Minibinder variants against the Rlx protein from Eubacteriales

The binder covers a helical surface of the Rlx protein from Eubacteriales, where aliphatic and aromatic side chains lie beside a glycine and two alanines, with charged and polar residues around them. The binder is a helical protein of 63 residues. All structures and outcomes described here come from computation, and none has been measured experimentally.

Target sequence, possibly one domain of the protein: MFTHNLHNFSELEDRIALLHMQQKEVNTSVVSLESQIRHLREMLKYAEQYQKNKIYDDHYKSSKDPDRYFRKYESQIILFAGAEHILQENGMDLKHLNSDKLQEQIADLISRKESLNTQYVSFKQEIKELELIHQNLSKYLKQDAPEIQRSSHNKLPSL

Starting binder: EEDFEFLENMSIKELVKFLLRAFRRRGRKGIRKAFKIVIEEAKKQGMSPSEFFDELEEIFEKR

Co-folded model of the target and the binder:
């Protein structure tokens, strides 16, 4: 009887330790997803600047007086060139650049993050319940050494 | 001719002015190289490419 309580106590401790590890793994995944979301939001910003200002760069390339055209639209052309540079440095395919696709990717990552947060809450709830049980068992077993002797009158005499 | 060595102690606003001057002098042919040089200097000063781009946008909006 006492040995079975120690086995159950050890199994409970093992279960709690596993849940803490799983909760930590979920949290690590959430932090990684948050970093990826921030990165894609930056890429979306540059993609929008690139697409917005592309017409000014196209006209600059075909202008009969490019210096005059540049003076008039220099901010748009420079922002286009800057966005182009940053997108290329991050490995974006400018020929197939698609702001809607980036937004879909961001939405997918947010959905995955929300799913993991639901798992995190579920692990937290189960840990809370098992830690309460563990606390009660620990109290009972600690009392079994000195105080449970008052309640052990139902046991048969030892052999 | 040694423009990128001259950049070492420039403020971000001075780096933007240098970029604009290089663009006006070299046109499209040199713009990618000029951006690379300016962004590398901004990085050395502790500014990310994103932060540099934000400063660039702010400067153009204030004009």
């Amino acid at each position: 009887m006492f040995t079975h309580n120690l086995h159950n106590f050890s199994e409970l401790e093992d279960r709690i330790a596993l849940l803490h590890m799983q909760q930590k793994e979920v949290n690590t995944s959430v932090v990684s997803l948050e970093s990826q979301i921030r990165h894609l939001r930056e890429m979306l910003k540059y993609a929008e600047q690139y697409q917005k200002n592309k017409i000014y760069d196209d006209h600059y390339k075909s202008s009969k007086d490019p210096d005059r055209y540049f003076r008039k639209y220099e901010s748009q052309i420079i922002l286009f060139a800057g966005a182009e540079h940053i997108l290329q440095e991050n490995g974006m395919d400018l020929k197939h650049l698609n702001s809607d696709k980036l937004q879909e990717q961001i939405a997918d990552l947010i959905s995955r993050k929300e799913s993991l947060n639901t798992q995190y809450v579920s692990f937290k709830q189960e840990i809370k319940e098992l830690e309460l049980i563990h606390q009660n068992l620990s109290k009972y077993l600690k009392q079994d050494a000195p105080e449970i002797q008052r309640s052990s009158h139902n046991k048969l005499p030892s052999l | 001719e040694e423009d990128f060595e001259f950049l070492e102690n420039m403020s971000i606003k001075e780096l933007v002015k240098f970029l604009l001057r290089a663009f006006r002098r070299r046109g499209r042919k040199g713009i990618r190289k000029a951006f690379k040089i300016v962004i590398e200097e901004a990085k050395k000063q502790g500014m990310s490419p994103s932060e540099f781009f934000d400063e660039l946008e702010e400067i153009f909006e204030k004009r």

In the starting model, binder helix 2 meets target Y60, F70, E74, I77 and I78. Helix 3 runs across target I78, A81, G82 and H85, and helix 4 extends from target E42, K45, Y46 and Q49 to S75 and L79. Each mutant is made from the best design so far and compared with it. Edits always refer to the binder.

(1) F60L changes a helix 4 phenylalanine that rests against target S75, I78 and L79. The mutant is a better predicted binder, and the edit is kept. Leucine touches the same residues, while binder L56 loses contact with target L79. An aliphatic side chain may fit this patch more comfortably than a rigid ring, although the contacts alone do not explain the gain.

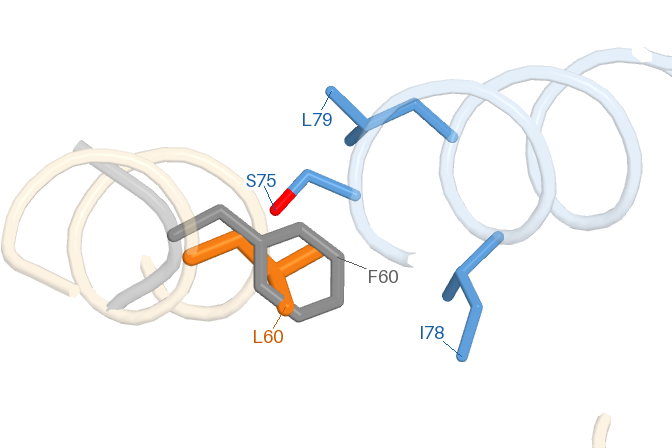
F60L beside target S75, I78 and L79, with the old side chain in gray, the new one in orange and target residues in blue. Throughout, dashed lines are the polar contacts of just the one model drawn; the description keeps to bonds found in a majority of the models.

(2) P49V replaces a helix 4 proline that only grazes target Y46 and I86. The result is a better predicted binder, so V49 is carried forward. Valine packs against target I86, and binder L56 regains target L79, although binder S50 loses a hydrogen bond to target Y46. Firmer hydrophobic contact with I86 is the likely benefit.

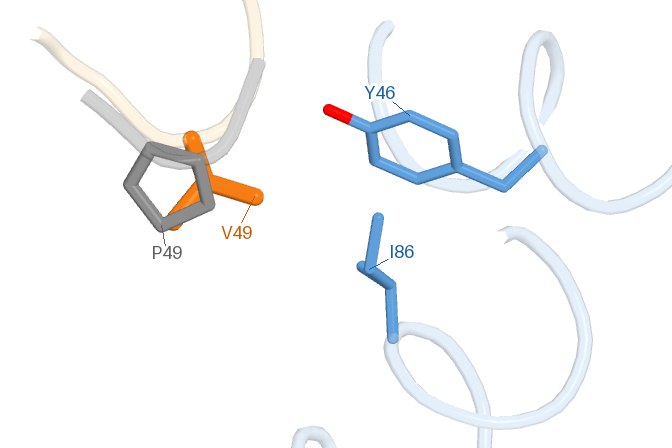
P49V with target Y46 and I86.

(3) F53L alters the helix 4 ring that lies among target Y46, Q49, L79, G82, A83 and I86. This mutant is a much poorer predicted binder and is set aside. Leucine still reaches target Y46, G82 and I86, but no longer Q49, L79 or A83. The tiny side chains of target G82 and A83 leave room for a broad residue, and leucine is probably too small to fill it.

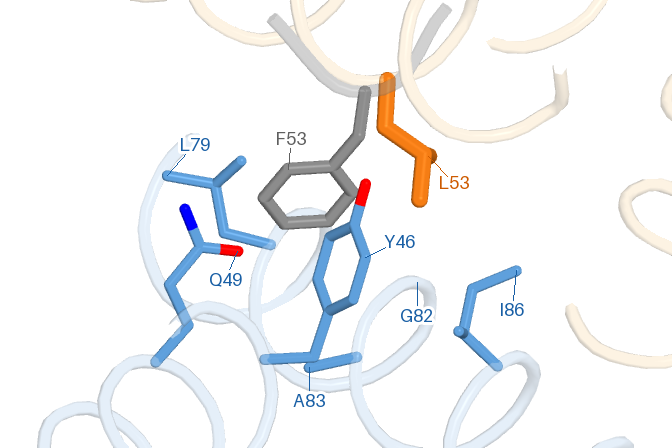
F53L among target Y46, Q49, L79, G82, A83 and I86.

(4) L60V shortens the leucine that contacts target S75, I78 and L79 and forms a backbone hydrogen bond with S75. Predicted binding is about the same, and L60 stays. Valine preserves these interactions, which suggests that the patch can be covered without a long side chain.

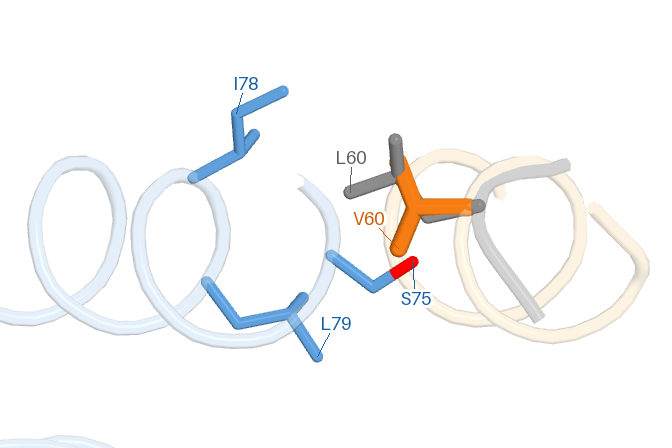
L60V with target S75, I78 and L79.

(5) R28F, R32A, I39N and L60K are made together. In helix 3, binder R28 forms salt bridges with target D57 and E84, lies against Y60 and sits near the like-charged K61. Binder R32 has no steady partner, I39 brushes target H85 and I86, and L60 covers target S75, I78 and L79. The combination is a far poorer predicted binder and is dropped. No reliable bound arrangement emerges, so new contacts cannot be described. Removing salt bridges and putting a charge on a hydrophobic patch are both plausible costs, but this mutant cannot separate them.

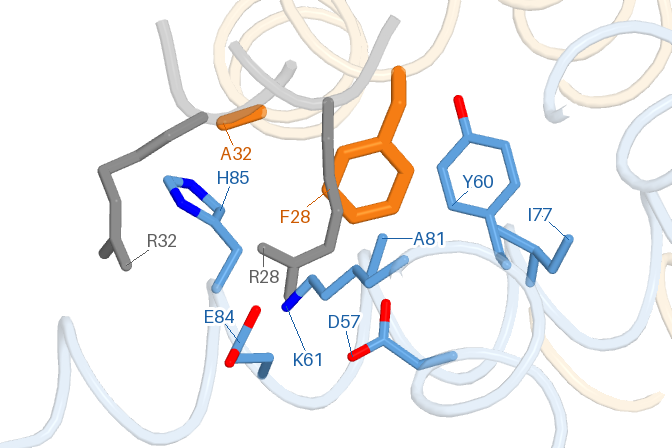
R28F and R32A near target D57, Y60, K61, I77, A81, E84 and H85.

(6) R28F alone removes the arginine that pairs with target D57 and E84 and touches Y60. The mutant is a poorer predicted binder, and R28 remains. Phenylalanine packs against target Y60 and I77, and binder I31 picks up target A81. The added packing apparently does not make up for leaving this acidic edge of the site without a polar partner.

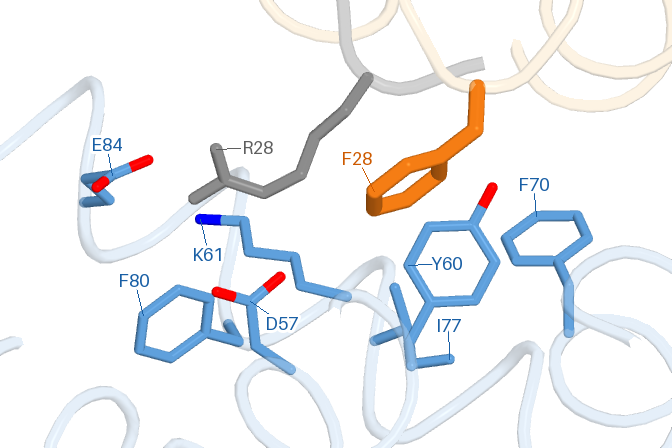
R28F with target D57, Y60, K61, F70, I77, F80 and E84.

(7) F53H puts histidine in place of the phenylalanine that spans target Y46, Q49, L79, G82, A83 and I86. A much poorer predicted binder results, and the edit is discarded. Histidine keeps target Y46 and I86 and hydrogen bonds to Q49, but loses L79, G82 and A83. Binder L56 and E57 also come away from target L79. A smaller, more polar ring seems a poor match for this largely nonpolar hollow, even with a hydrogen bond.

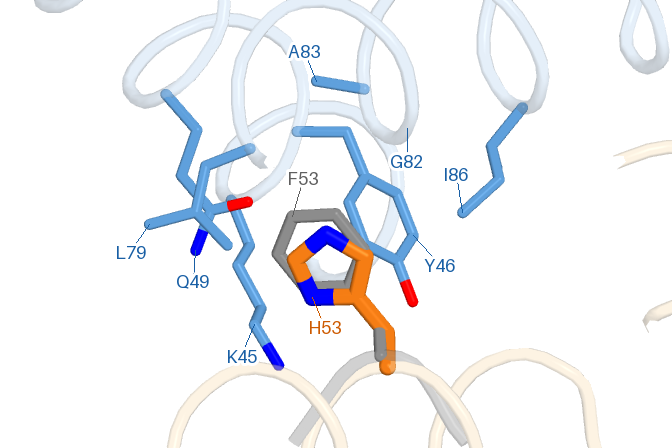
F53H with target K45, Y46, Q49, L79, G82, A83 and I86.

(8) F53T exchanges the same phenylalanine, seated between target Y46 and the L79 to I86 stretch, for a short polar residue. It too is a far poorer predicted binder, so F53 stays. Threonine reaches only target Y46, with which it packs and forms a hydrogen bond. Binder E57 gains a salt bridge with target K45, but these polar contacts probably cannot repay the loss of buried hydrophobic surface.

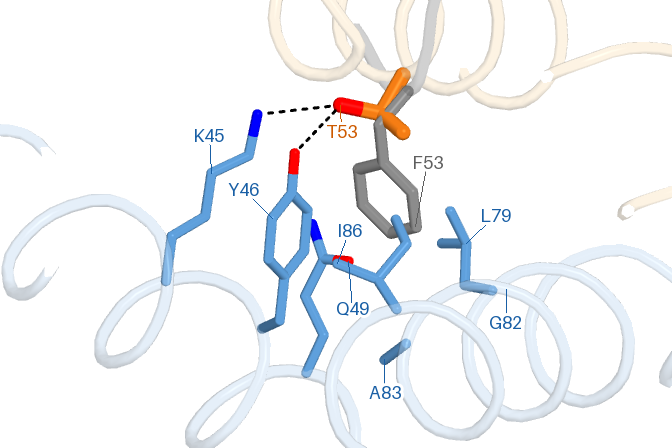
F53T with target K45, Y46, Q49, L79, G82, A83 and I86.

(9) E57N changes a helix 4 glutamate that hydrogen bonds to target Q49 and leans on L79. The mutant is a comparable predicted binder and is not adopted. Asparagine retains target L79 but loses the bond to Q49, and the salt bridge from binder R28 to target E84 also disappears. Neither seems essential, perhaps because water can readily replace such polar partners.

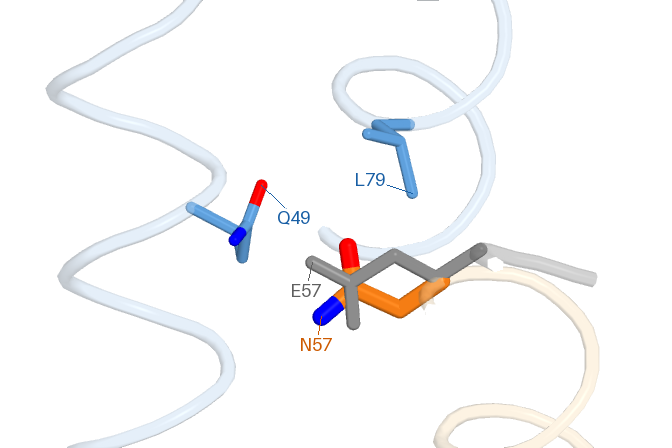
E57N beside target Q49 and L79.

(10) S50I, F53K, L56I and E57Q all fall in helix 4. Binder S50 lightly touches target E42, K45 and Y46, and F53 fills the hollow beside target G82. Binder L56 lies on target I78 and L79, and E57 meets target Q49 and L79. The mutant is a much poorer predicted binder, and none of its edits is kept. Its placement on the target is too uncertain to assign contacts. A charged lysine in the hollow is a likely cause, given the earlier results at position 53, but its effect is not isolated.

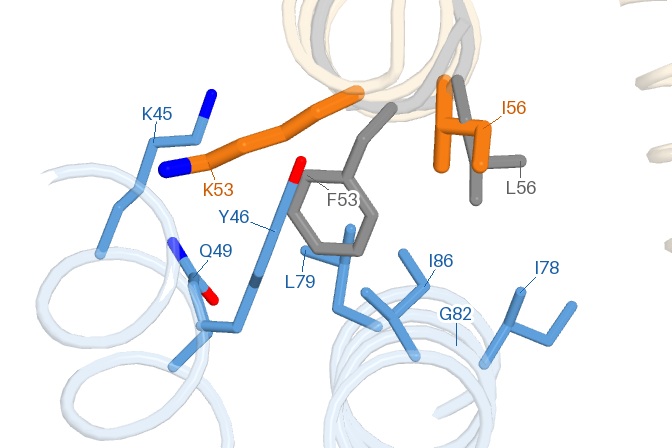
F53K and L56I, with the mutant superimposed on the earlier design's pose, near target K45, Y46, Q49, I78, L79, G82 and I86.

(11) S50G, E57R, E61D and R63K change helix 4 and the binder's tail. Binder E57 contacts target Q49 and L79. The others make only glancing contact: S50 with target E42, K45 and Y46, E61 with target L79, and R63 with target S75. The mutant is neither a better nor a poorer predicted binder, and the best design so far stands. Binder G50 makes a backbone hydrogen bond with target E42 and R57 still rests on target L79, while D61 and K63 have no steady partners. These positions appear tolerant, even of a charge reversal, though opposing effects could cancel.

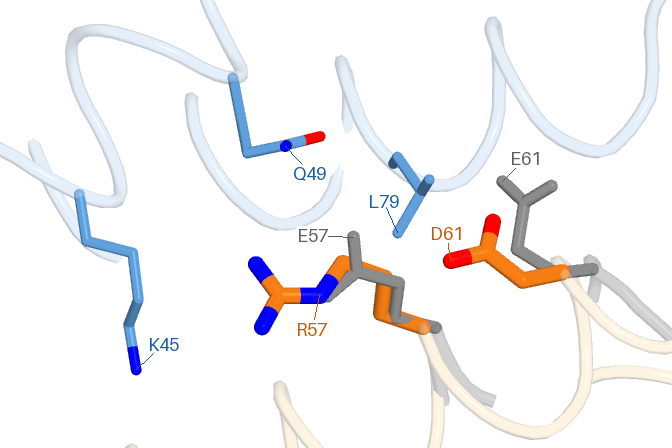
E57R and E61D near target K45, Q49 and L79.

(12) E40D shortens a helix 3 glutamate that sits near the like-charged target E89. Predicted binding is essentially unchanged, and E40 is retained. Aspartate remains close to E89, so any repulsion presumably persists.

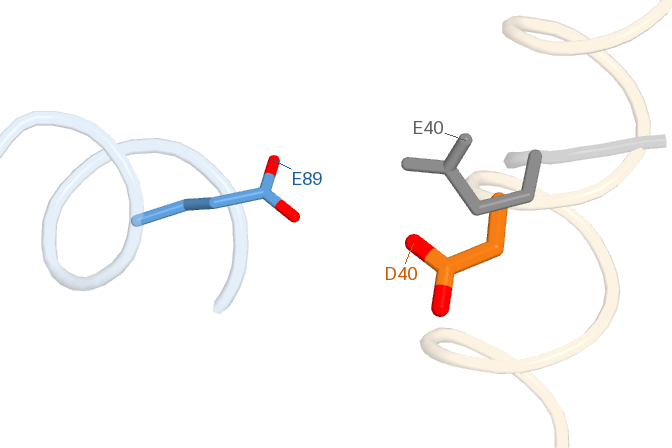
E40D beside target E89.

(13) L20V changes a helix 2 leucine that by now makes only marginal contact with target I78. This is a better predicted binder and becomes the best design so far. Although smaller, valine packs against target I78, and binder E40 is no longer close to target E89. The compact side chain may let helix 2 settle more snugly on the target.

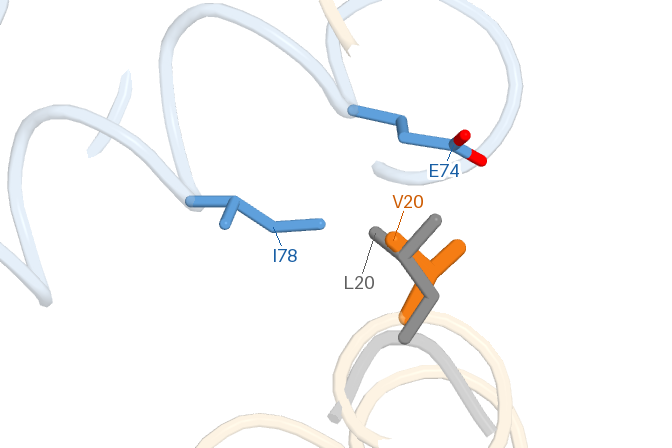
L20V with target E74 and I78.

(14) L60I swaps the leucine on target S75, I78 and L79 for its isomer. The mutant is a far poorer predicted binder, and L60 stays. Isoleucine touches the same residues but lacks the backbone hydrogen bond to S75, and binder L56 loses target L79. Branching next to the backbone cannot be the whole reason, since valine is tolerated in mutant 4. Isoleucine's particular shape may shift the helix, but the contacts do not account well for so large a loss.

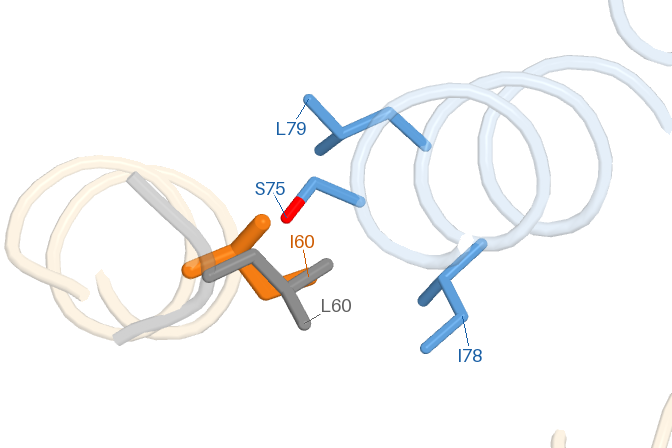
L60I with target S75, I78 and L79.

(15) F53H recurs, now with V20 present and with the original phenylalanine touching target Y46, Q49, G82, A83 and I86. Again the mutant is a much poorer predicted binder and is set aside. Histidine hydrogen bonds to target Q49 and keeps Y46, G82 and I86, but loses A83. The repeated result supports the inference that this hollow favors a larger, more hydrophobic ring.

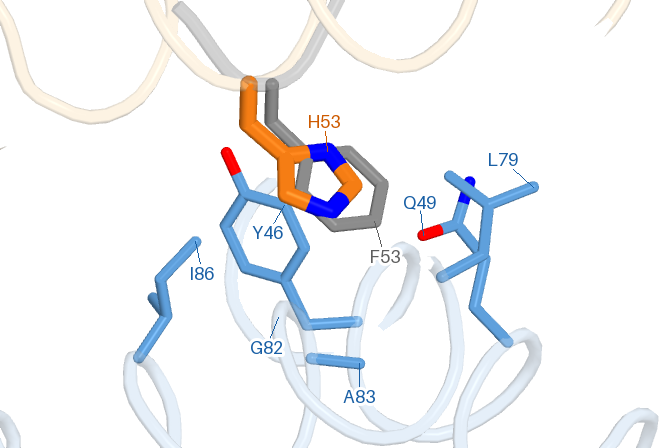
F53H among target Y46, Q49, L79, G82, A83 and I86.

(16) R24H replaces a helix 2 arginine that lies against target F70 and forms a salt bridge with E74. The two designs are similar predicted binders, so R24 remains. Histidine keeps the contact with F70 and hydrogen bonds to E74, suggesting that packing and a polar partner suffice here without a full positive charge.

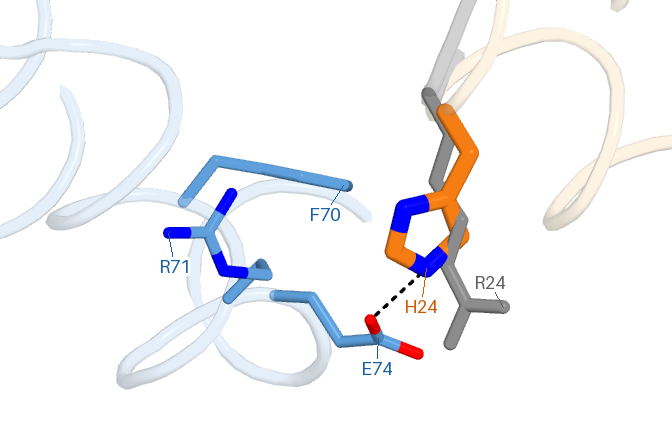
R24H with target F70, R71 and E74.

(17) F35W enlarges a helix 3 ring that covers target I78, A81, G82 and H85. The edit yields a better predicted binder and is carried forward. Tryptophan keeps target I78, A81 and G82, gives up H85, and hydrogen bonds to the backbone of I78. Binder S50 also gains contact with target E42. The small target residues probably leave space for the broad indole, whose NH adds a polar link that phenylalanine cannot make.

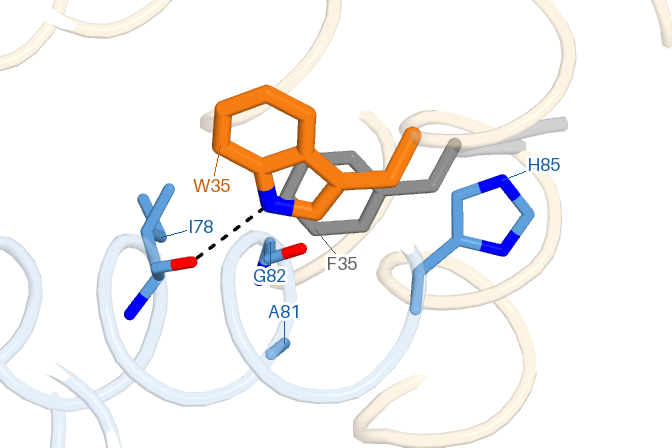
F35W against target I78, A81, G82 and H85.

(18) L19I alters a helix 2 leucine that scarcely reaches target I78. The mutant is a poorer predicted binder, and L19 is kept. Isoleucine is just as distant, but binder I31 loses target A81, and binder W35 loses its hydrogen bond to the target I78 backbone. The effect may be indirect, with altered packing inside the binder displacing helix 3.

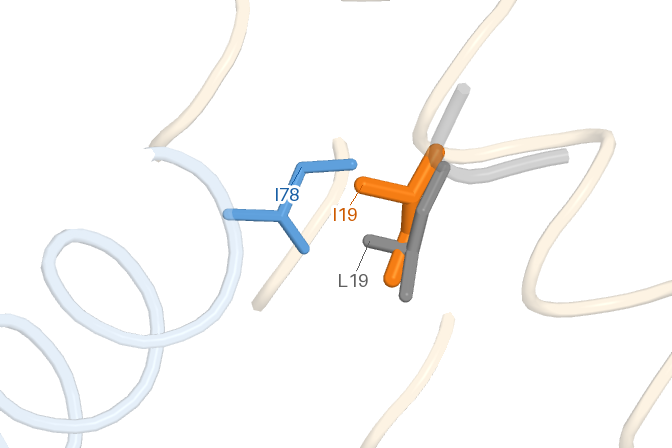
L19I near target I78.

(19) R28H, I31F, R32I and F53Y are combined. Binder R28 pairs with target D57 and lies against Y60 and the like-charged K61. Binder I31 touches target I78 and A81, R32 forms a salt bridge with target E84, and F53 occupies its hollow beside target G82. The mutant is a better predicted binder, and all four edits are kept. Binder H28 hydrogen bonds to target D57 without the charge conflict at K61, F31 covers target I78, A81 and G82, and I32 packs against target H85. Binder Y53 preserves the phenylalanine's contacts and adds a hydrogen bond to the target L79 backbone. Binder W35 shifts to target G82, H85 and I86, giving up A81 and I78, hydrogen bond included. Fuller aromatic coverage of the target helix may explain the gain, but no single edit can be credited.

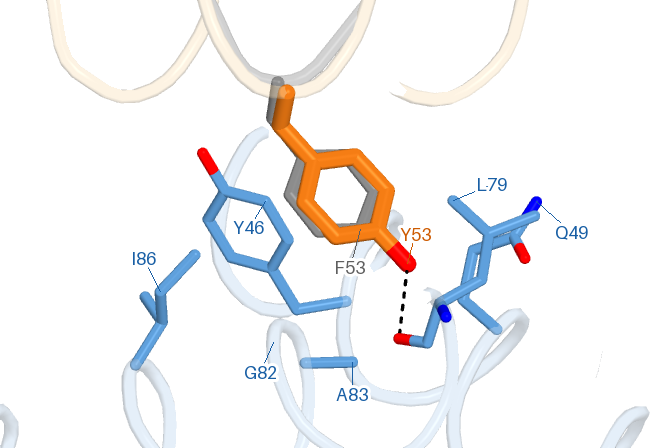
F53Y among target Y46, Q49, L79, G82, A83 and I86.

Mutant 19 is the best design overall. It carries L20V, R28H, I31F, R32I, F35W, P49V, F53Y and F60L, has a confidently modelled interface, and is a far better predicted binder than the starting design.

Final binder: EEDFEFLENMSIKELVKFLVRAFRRRGHKGFIKAWKIVIEEAKKQGMSVSEFYDELEEILEKR

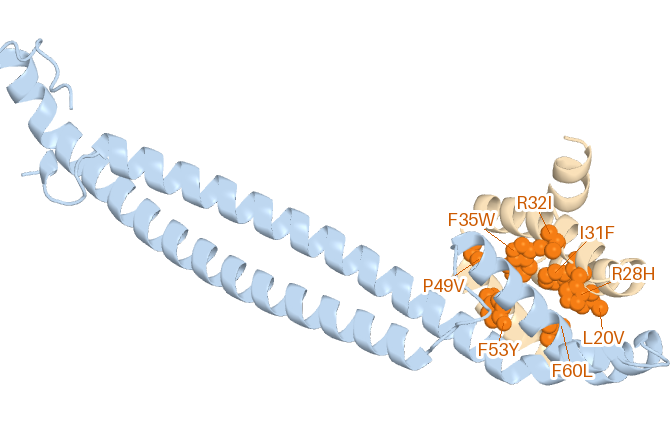
The final complex, with the target in pale blue, the binder in pale orange and the side chains that differ from the start as orange spheres.

The predictions favor hydrophobic coverage of the target helix from I78 to I86, with large rings over its small residues A81, G82 and A83. Binder position 53 appears to need phenylalanine or tyrosine, and smaller or charged residues are best avoided there. Tryptophan is favored at binder position 35. Binder F23, which is never varied, and F31, which arrives with other edits, extend the aromatic surface.

Around these rings, the predictions favor compact aliphatic residues: valine at binder position 20 near target I78 and F70, valine at 49 against target I86, and leucine at 60 over target S75, I78 and L79. Valine is tolerated at 60, but isoleucine is disfavored both there and at 19, so exact shape matters. At the rim, binder position 28 seems to need a polar partner for target D57, whereas positions 24, 40, 50, 57, 61 and 63 accept the polar or small substitutions tried. A new polar contact is not predicted to compensate for leaving the central hollow underfilled.